# Designing a minibinder against a Clostridium aspartate carbamoyltransferase regulatory domain

The target was a protein from Clostridium annotated as containing the C-terminal domain of the aspartate carbamoyltransferase regulatory subunit.

Target sequence: MLMINVVDEKFEKKDLKKDLPDKLENIIKCKNPRCITSVETYVSHIFYAIDKEKGEYKCRYCDEIYRVMEE

The site comprised two stretches of the target, one from Pro33 to Val43 and the other from Arg60 to Asp63. Made mostly of loop and helix, it mixed hydrophobic, aromatic and charged side chains. The binder was a helical miniprotein of 94 residues.

Starting design: SELELLADEFVALVDDPNFVALSKAGRDHFKNLIKDAIAEDVSPKESASDLNNISRQIKRLREDVGDSDPVKFLQYSMMISIVSRMIRIAKALS

Modelled complex:
Amino acid sequence: MLMINVVDEKFEKKDLKKDLPDKLENIIKCKNPRCITSVETYVSHIFYAIDKEKGEYKCRYCDEIYRVMEE
Amino acid sequence: SELELLADEFVALVDDPNFVALSKAGRDHFKNLIKDAIAEDVSPKESASDLNNISRQIKRLREDVGDSDPVKFLQYSMMISIVSRMIRIAKALS
Repeated sequence: MLMINVVDEKFEKKDLKKDLPDKLENIIKCKNPRCITSVETYVSHIFYAIDKEKGEYKCRYCDEIYRVMEE
Repeated sequence: SELELLADEFVALVDDPNFVALSKAGRDHFKNLIKDAIAEDVSPKESASDLNNISRQIKRLREDVGDSDPVKFLQYSMMISIVSRMIRIAKALS
């Protein structure tokens, strides 16, 4: 019974993932200390979608994978 | 070693007074990554993998510039050339 609200929230968050963009620019930062974006302030933090259903994105420069939505 | 000589060549390139493709922080970053990739305790197979990642990052920086800045494009190309030679040696040793 009390799980209904939790299920509804998870369902709503999953539906929002279907509207995720193909590219993120300066929305999230790459956390990989080996990435050039960690030190060059003039290089944008760019990510490309590899799986929108999972919210998975790949850093343009170092290929680090990031998940933008949690479940 | 030949990898150390190429790393010295990379350092000489990015420390040249006419090098403009990266800030000091960016130059130091890649110099440190190169040094770490060829350290004594890194296997040749791991060195090749790390050097490939470095090369990919520089290639993406070069793509960002394209034909809008021929000097930076050339300097990135020179960096990639040195790293590619290092990759070849690391693969031959692995």

All structures here were computer models, and all effects on binding were predicted from their interfaces rather than measured. At each step, a script made one or more replacements in the incumbent, the best design so far, and the result was compared with that incumbent.

## Step 1: p.Leu61Tyr

With p.Leu61Tyr in helix 3, the design was expected to be a much weaker binder. The binder's Leu61 had nestled against target Ile36, Val43 and Tyr61, and with tyrosine the complex could no longer be modelled reliably. A larger ring bearing a polar hydroxyl may have fitted this hydrophobic patch poorly. The starting design remained the incumbent.

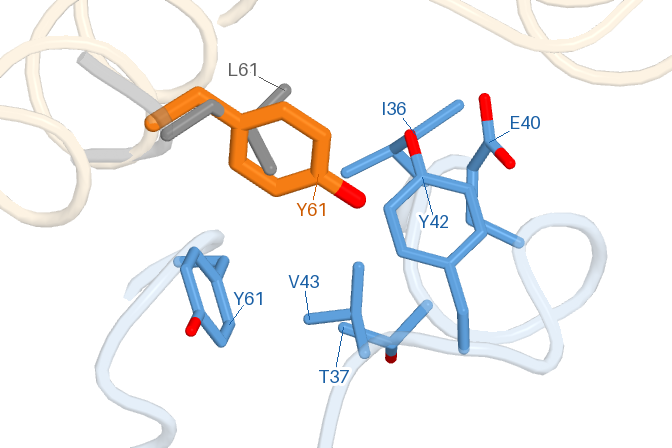
Binder p.Leu61Tyr near target Ile36, Val43 and Tyr61, with the old side chain in gray, the new one in orange and target residues in blue. In every panel, a dashed line is a polar contact in that particular model; a bond that most other predictions lack is treated as absent in the text.

## Step 2: p.Arg56Glu and p.Glu63Pro

The modelled interaction got far weaker when p.Arg56Glu and p.Glu63Pro were made together in helix 3, and both were dropped. Binder Arg56 had formed a salt bridge with target Asp63, and binder Glu63 another with target Arg60. The variant had no dependable docked arrangement. Glutamate could have repelled the aspartate, and proline could have distorted the helix, but the pairing left their shares unknown.

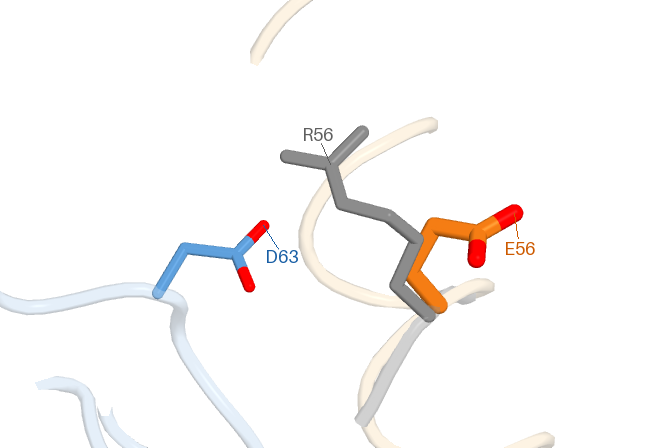
Binder p.Arg56Glu beside target Asp63.

## Step 3: p.Ser23Gln

The replacement p.Ser23Gln, in the loop before helix 2, was expected to hurt and was not kept. Binder Ser23 had held target Glu40 through both a backbone and a side-chain hydrogen bond. Glutamine retained only the backbone bond, while lying against target Glu40 and Tyr42, and binder Gly26 gained a backbone bond to Glu40. These additions apparently did not make up for losing a short, well-placed hydroxyl.

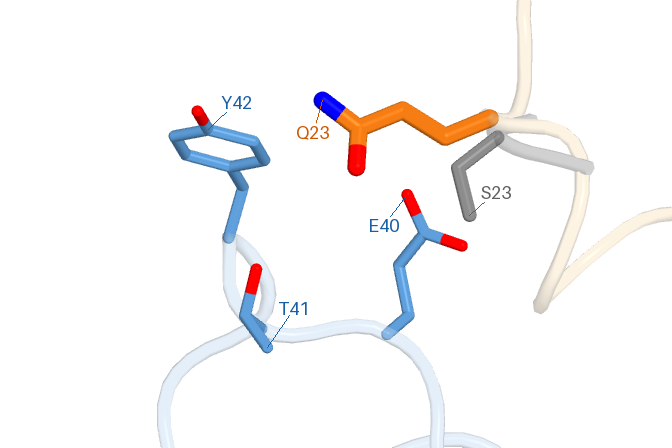
Binder p.Ser23Gln with target Glu40, Thr41 and Tyr42.

## Step 4: p.Leu33Glu and p.Arg60Glu

Combining p.Leu33Glu in helix 2 with p.Arg60Glu in helix 3 gave what was expected to be a far weaker binder, so the incumbent stood. Binder Leu33 had rested against target Arg34. Binder Arg60 had lain along target Arg60 and Tyr61, hydrogen-bonding to the former's backbone despite their like charges. Acids facing two target arginines looked attractive on paper, yet the variant's placement was uncertain. Packing and hydrogen bonding may have mattered more than charge matching.

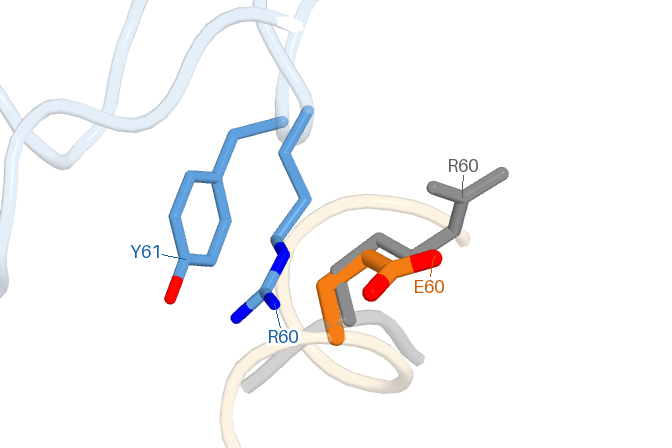
Binder p.Arg60Glu near target Arg60 and Tyr61.

## Step 5: p.Ala25Arg and p.Gln57Phe

Together, p.Ala25Arg in helix 2 and p.Gln57Phe in helix 3 were expected to hurt badly, and neither was retained. Binder Ala25 had only grazed target Val39. Binder Gln57 had hydrogen-bonded to the backbone of target Arg34 and Ile36 while touching Tyr61 and Cys62. No trustworthy complex emerged. Phenylalanine could not supply those bonds, although crowding by the new arginine might also have contributed.

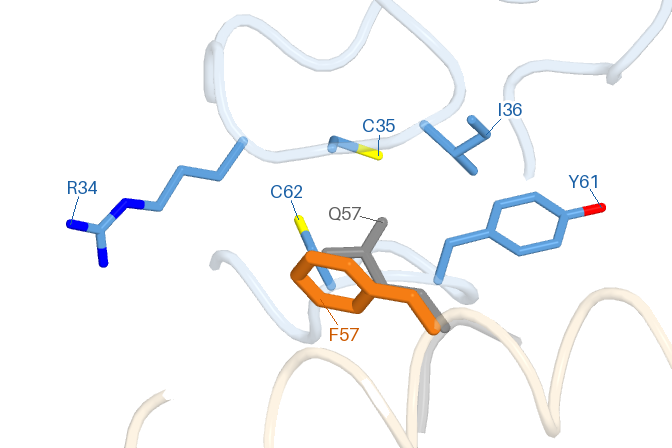
Binder p.Gln57Phe among target Arg34, Cys35, Ile36, Tyr61 and Cys62.

## Step 6: p.Leu22Lys and p.Arg60Val

After p.Leu22Lys in the loop and p.Arg60Val in helix 3, the modelled interaction got much weaker, and the pair was discarded. Binder Leu22 had leaned on target Glu40, but the model was too uncertain to show whether lysine paired with that acid. At binder position 60, valine lacked arginine's reach and its ability to hydrogen-bond to the target backbone. Either change could have been responsible.

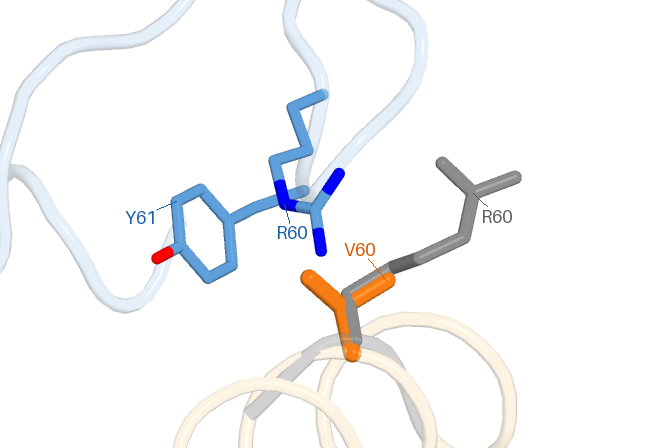
Binder p.Arg60Val facing target Arg60 and Tyr61.

## Step 7: p.Leu33Ala and p.Leu61His

The design carrying p.Leu33Ala in helix 2 and p.Leu61His in helix 3 was expected to be a much weaker binder and was set aside. It found no convincing position on the target. Alanine offered less surface to target Arg34, while histidine brought a polar ring to the patch of target Ile36, Val43 and Tyr61. The result echoed step 1, though it did not isolate binder position 61.

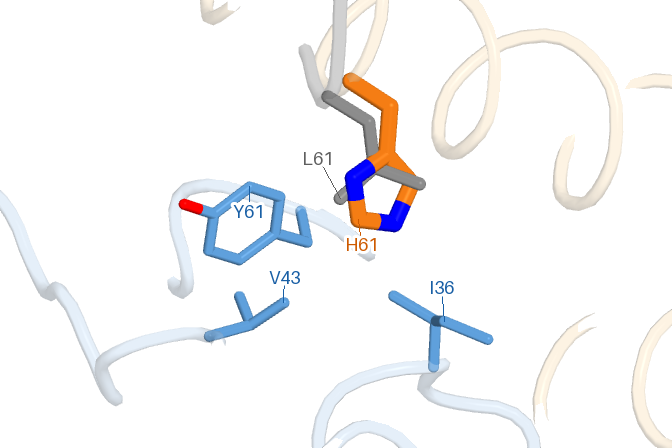
Binder p.Leu61His by target Ile36, Val43 and Tyr61.

## Step 8: p.Leu33Trp

With p.Leu33Trp in helix 2, the design was expected to be a stronger binder and became the incumbent. Like leucine, tryptophan lay against target Arg34, but its broad ring plausibly suited the long, positively charged side chain better.

Other contacts shifted too. Binder Asp36 gained a salt bridge to target Arg34, binder Gly26 a backbone hydrogen bond to target Glu40, and binder Gln57 a contact with target Cys35. Binder Asn53 lost its bond to the backbone of target Cys62, and the close approach of like charges between the two chains' Arg60 residues disappeared. The benefit may therefore have extended beyond the ring itself.

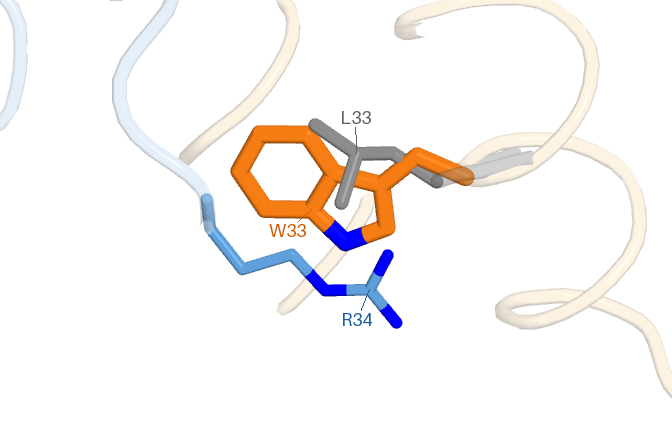
Binder p.Leu33Trp alongside target Arg34.

## Step 9: p.Phe30Ile

The modelled interaction got weaker with p.Phe30Ile in helix 2, so phenylalanine stayed. Binder Phe30 had pressed against target Ile36, whereas isoleucine made no lasting contact with the target. Binder His29 also lost touch with Ile36, and the packing between the two Arg60 residues vanished. Hydrophobicity alone seemed insufficient without the ring's reach.

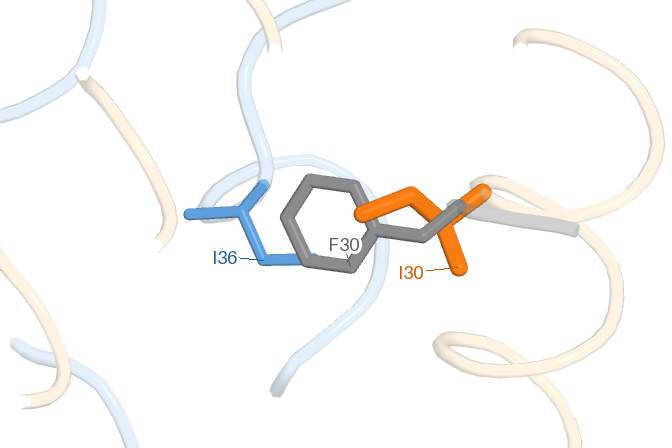
Binder p.Phe30Ile near target Ile36.

## Step 10: p.Leu61Ile

Making p.Leu61Ile in helix 3 was expected to hurt, and leucine was retained. Isoleucine still met target Ile36 and Tyr61 but missed Val43. Binder Arg60 gained a hydrogen bond to the backbone of target Tyr61 but stopped packing against target Arg60. The contacts from binder Gly26 to target Glu40 and from binder His29 to target Ile36 were also lost. Since leucine and isoleucine are isomers, this patch appeared sensitive to shape as well as size.

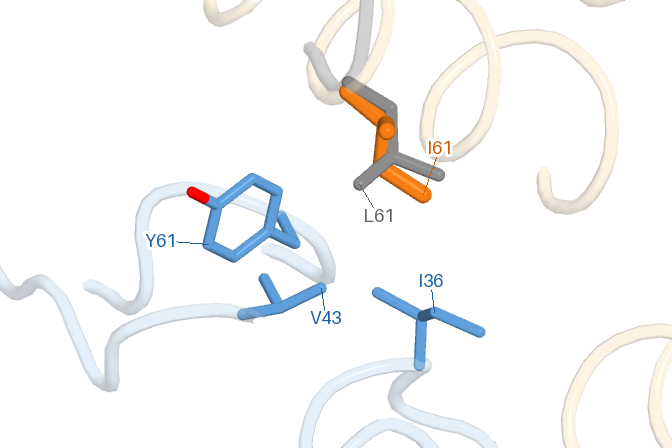
Binder p.Leu61Ile with target Ile36, Val43 and Tyr61.

## Step 11: p.Ser23Thr and p.His29Phe

When p.Ser23Thr in the loop accompanied p.His29Phe in helix 2, the modelled interaction got stronger, and both entered the incumbent. Threonine preserved serine's two hydrogen bonds to target Glu40 and added packing against Glu40 and Tyr42, contacts that glutamine had made without keeping the side-chain bond.

Phenylalanine gave up histidine's bond to the backbone of target Arg34, but covered Cys35 in addition to Arg34, Ile36 and Val39. Binder Gln57, meanwhile, lost its contact with Cys35. A nonpolar ring plausibly suited this largely hydrophobic surface, although neither replacement was tested alone.

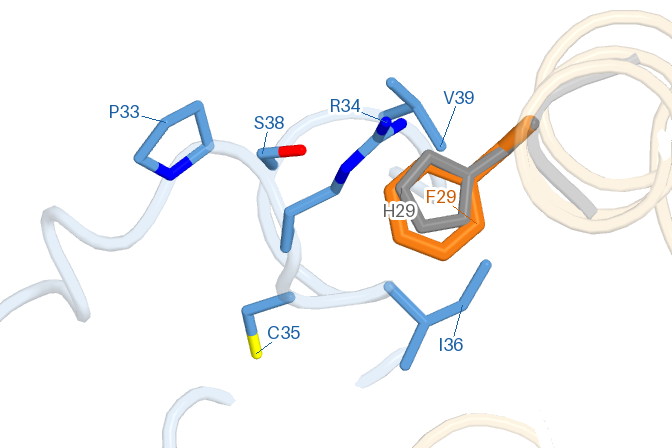
Binder p.His29Phe among target Arg34, Cys35, Ile36 and Val39.

## Step 12: p.Phe19Asn and p.Lys35Arg

The pair p.Phe19Asn, in the loop, and p.Lys35Arg, in helix 2, yielded what was expected to be a weaker binder and was not carried forward. Neither position touched the target consistently, before or after. Binder Leu22 lost its contact with target Glu40, while binder Gln57 regained target Cys35. Removing the phenylalanine may have unsettled the loop, but the contacts did not establish a cause.

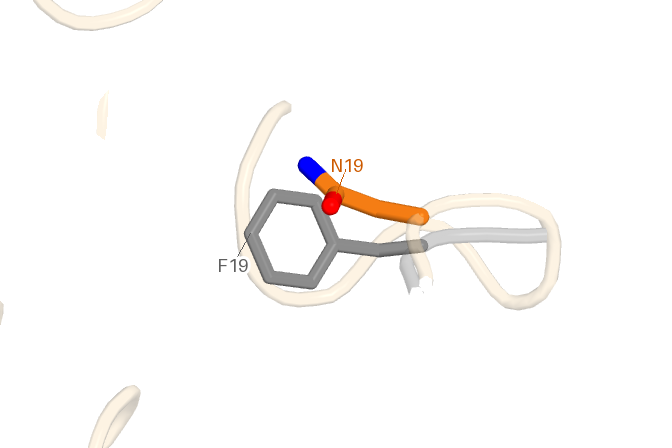
Binder p.Phe19Asn, with no target residue close enough to be drawn.

## Step 13: p.Glu63Met

The modelled interaction was essentially unchanged by p.Glu63Met in helix 3, and the incumbent stayed. Binder Glu63 had formed a salt bridge with target Arg60, which methionine merely brushed, and the packing between the two Arg60 residues was lost. The bridge thus seemed dispensable, perhaps because binder Asp64 also paired with that arginine.

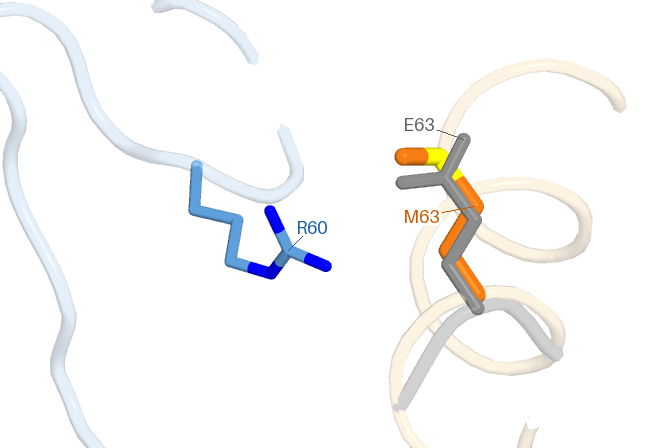
Binder p.Glu63Met beside target Arg60.

## Step 14: p.Gln57Leu

On its own, p.Gln57Leu in helix 3 was expected to hurt severely, and it was rejected. The binder could no longer be placed with confidence. Leucine is close to glutamine in size but has no amide to hydrogen-bond with the backbone of target Arg34 and Ile36. Consistent with step 5, this suggested that those backbone groups needed a polar partner.

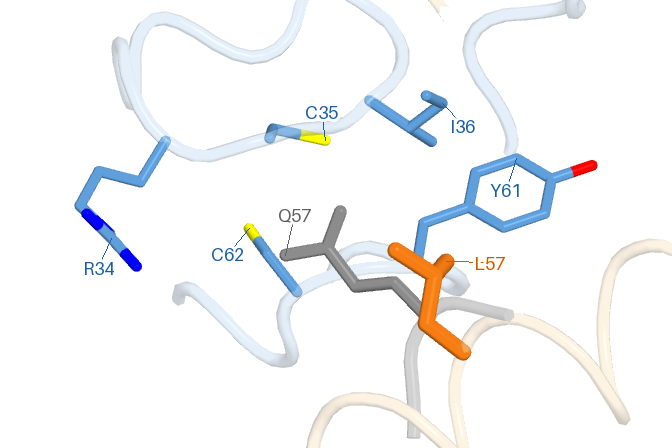
Binder p.Gln57Leu among target Arg34, Cys35, Ile36, Tyr61 and Cys62.

## Step 15: p.Arg56Lys, p.Arg60Glu and p.Asp64Gln

Three helix 3 replacements, p.Arg56Lys, p.Arg60Glu and p.Asp64Gln, together made the modelled interaction far weaker, and none was kept. Binder Lys56 preserved the salt bridge to target Asp63 and added a bond to the backbone of target Arg60. Binder Glu60 paired with target Arg60, but lost the arginine's bond to that backbone and the bridge it had by then formed with target Asp63.

Binder Gln64 offered only a hydrogen bond to target Arg60, whereas aspartate had made a salt bridge there and had both bonded to and rested against target Tyr61. The new contacts apparently could not replace the old network, though no single replacement could be blamed.

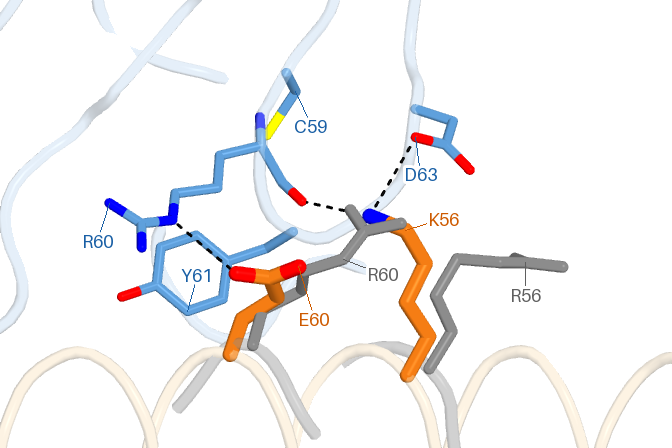
Binder p.Arg60Glu and p.Arg56Lys near target Arg60, Tyr61 and Asp63.

## Step 16: p.Lys72Ala, p.Leu74Ala and p.Lys91Glu

In helix 4, p.Lys72Ala, p.Leu74Ala and p.Lys91Glu were jointly expected to help, and all three joined the incumbent. None of these positions made a persistent target contact in either design, so the contacts did not explain the gain. An indirect effect on the binder's fold or overall charge was possible.

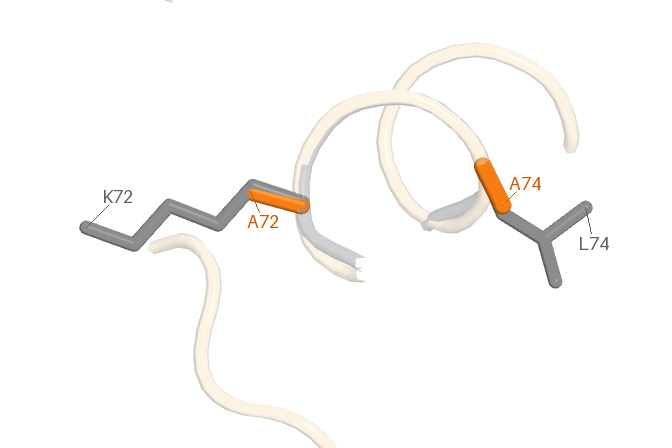
Binder p.Lys72Ala and p.Leu74Ala, with no target residue near enough to be drawn.

## Step 17: p.Phe29Tyr, p.Phe30Ile and p.Glu63Lys

With p.Phe29Tyr and p.Phe30Ile in helix 2 and p.Glu63Lys in helix 3, the design was expected to be a far weaker binder, and the incumbent held. Binder Tyr29 hydrogen-bonded to the backbone of target Pro33 and Cys35, but its packing shrank to Ile36 and Val39. Binder Ile30 again missed target Ile36, and binder Lys63 lost the bridge to target Arg60.

Binder Arg60 gained a bond to the backbone of target Tyr61 but lost its packing against target Arg60, and binder Arg56 lost its bridge to target Asp63. Step 9 suggested that Ile30 contributed to the decline, while the other two effects could not be separated.

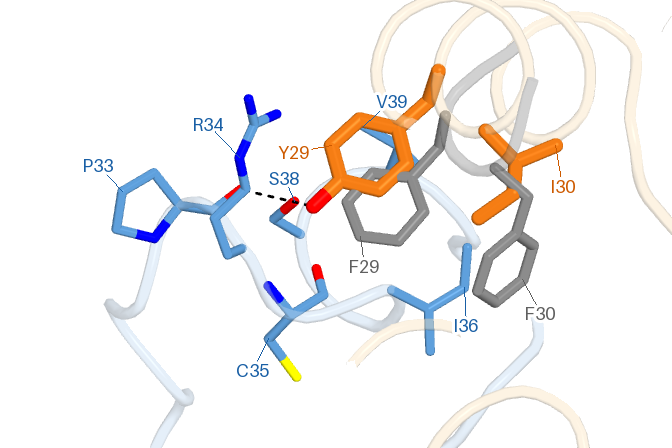
Binder p.Phe29Tyr and p.Phe30Ile near target Pro33, Arg34, Cys35, Ile36 and Val39.

## The final design

The best design was the one from step 16, carrying p.Ser23Thr, p.His29Phe, p.Leu33Trp, p.Lys72Ala, p.Leu74Ala and p.Lys91Glu. It was expected to be a much stronger binder than the starting design, and its interface was modelled with confidence.

Final design: SELELLADEFVALVDDPNFVALTKAGRDFFKNWIKDAIAEDVSPKESASDLNNISRQIKRLREDVGDSDPVAFAQYSMMISIVSRMIRIAEALS

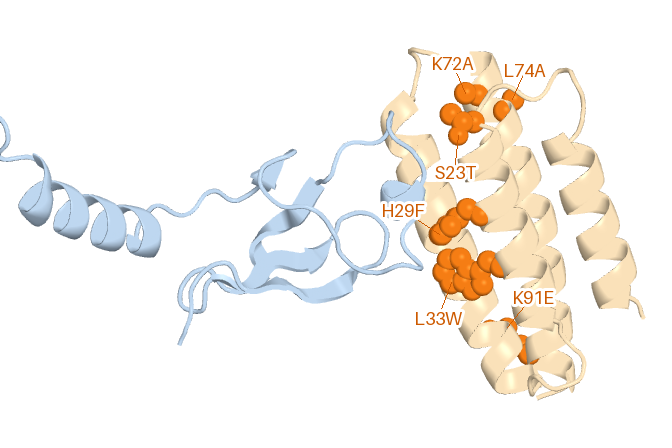
The final complex, with the target in pale blue, the binder in pale orange and side chains that differed from the start as orange spheres.

## What this target wanted from a binder

The predictions favored a closely fitted hydrophobic cover around target Ile36, supplied by binder Phe29, Phe30 and Leu61, with the leucine also reaching target Val43 and Tyr61. Within it, they favored the amide of binder Gln57 bonding to the target backbone. Target Arg34 was best served by the large ring of binder Trp33, with binder Asp36 alongside. Target Glu40 suited a small hydroxyl-bearing residue at binder position 23, next to Leu22.

At the charged end of the site, the favored arrangement kept binder Arg56 and Arg60 facing target Asp63, and binder Asp64 engaging target Arg60 and Tyr61, although this evidence came from combined replacements. Binder position 63 tolerated methionine.

The predictions argued against nonpolar residues at binder position 57, tyrosine or isoleucine at 61, isoleucine at 30 and glutamine at 23. Every combination that replaced binder Arg60 was also expected to hurt greatly, even when it created a new salt bridge.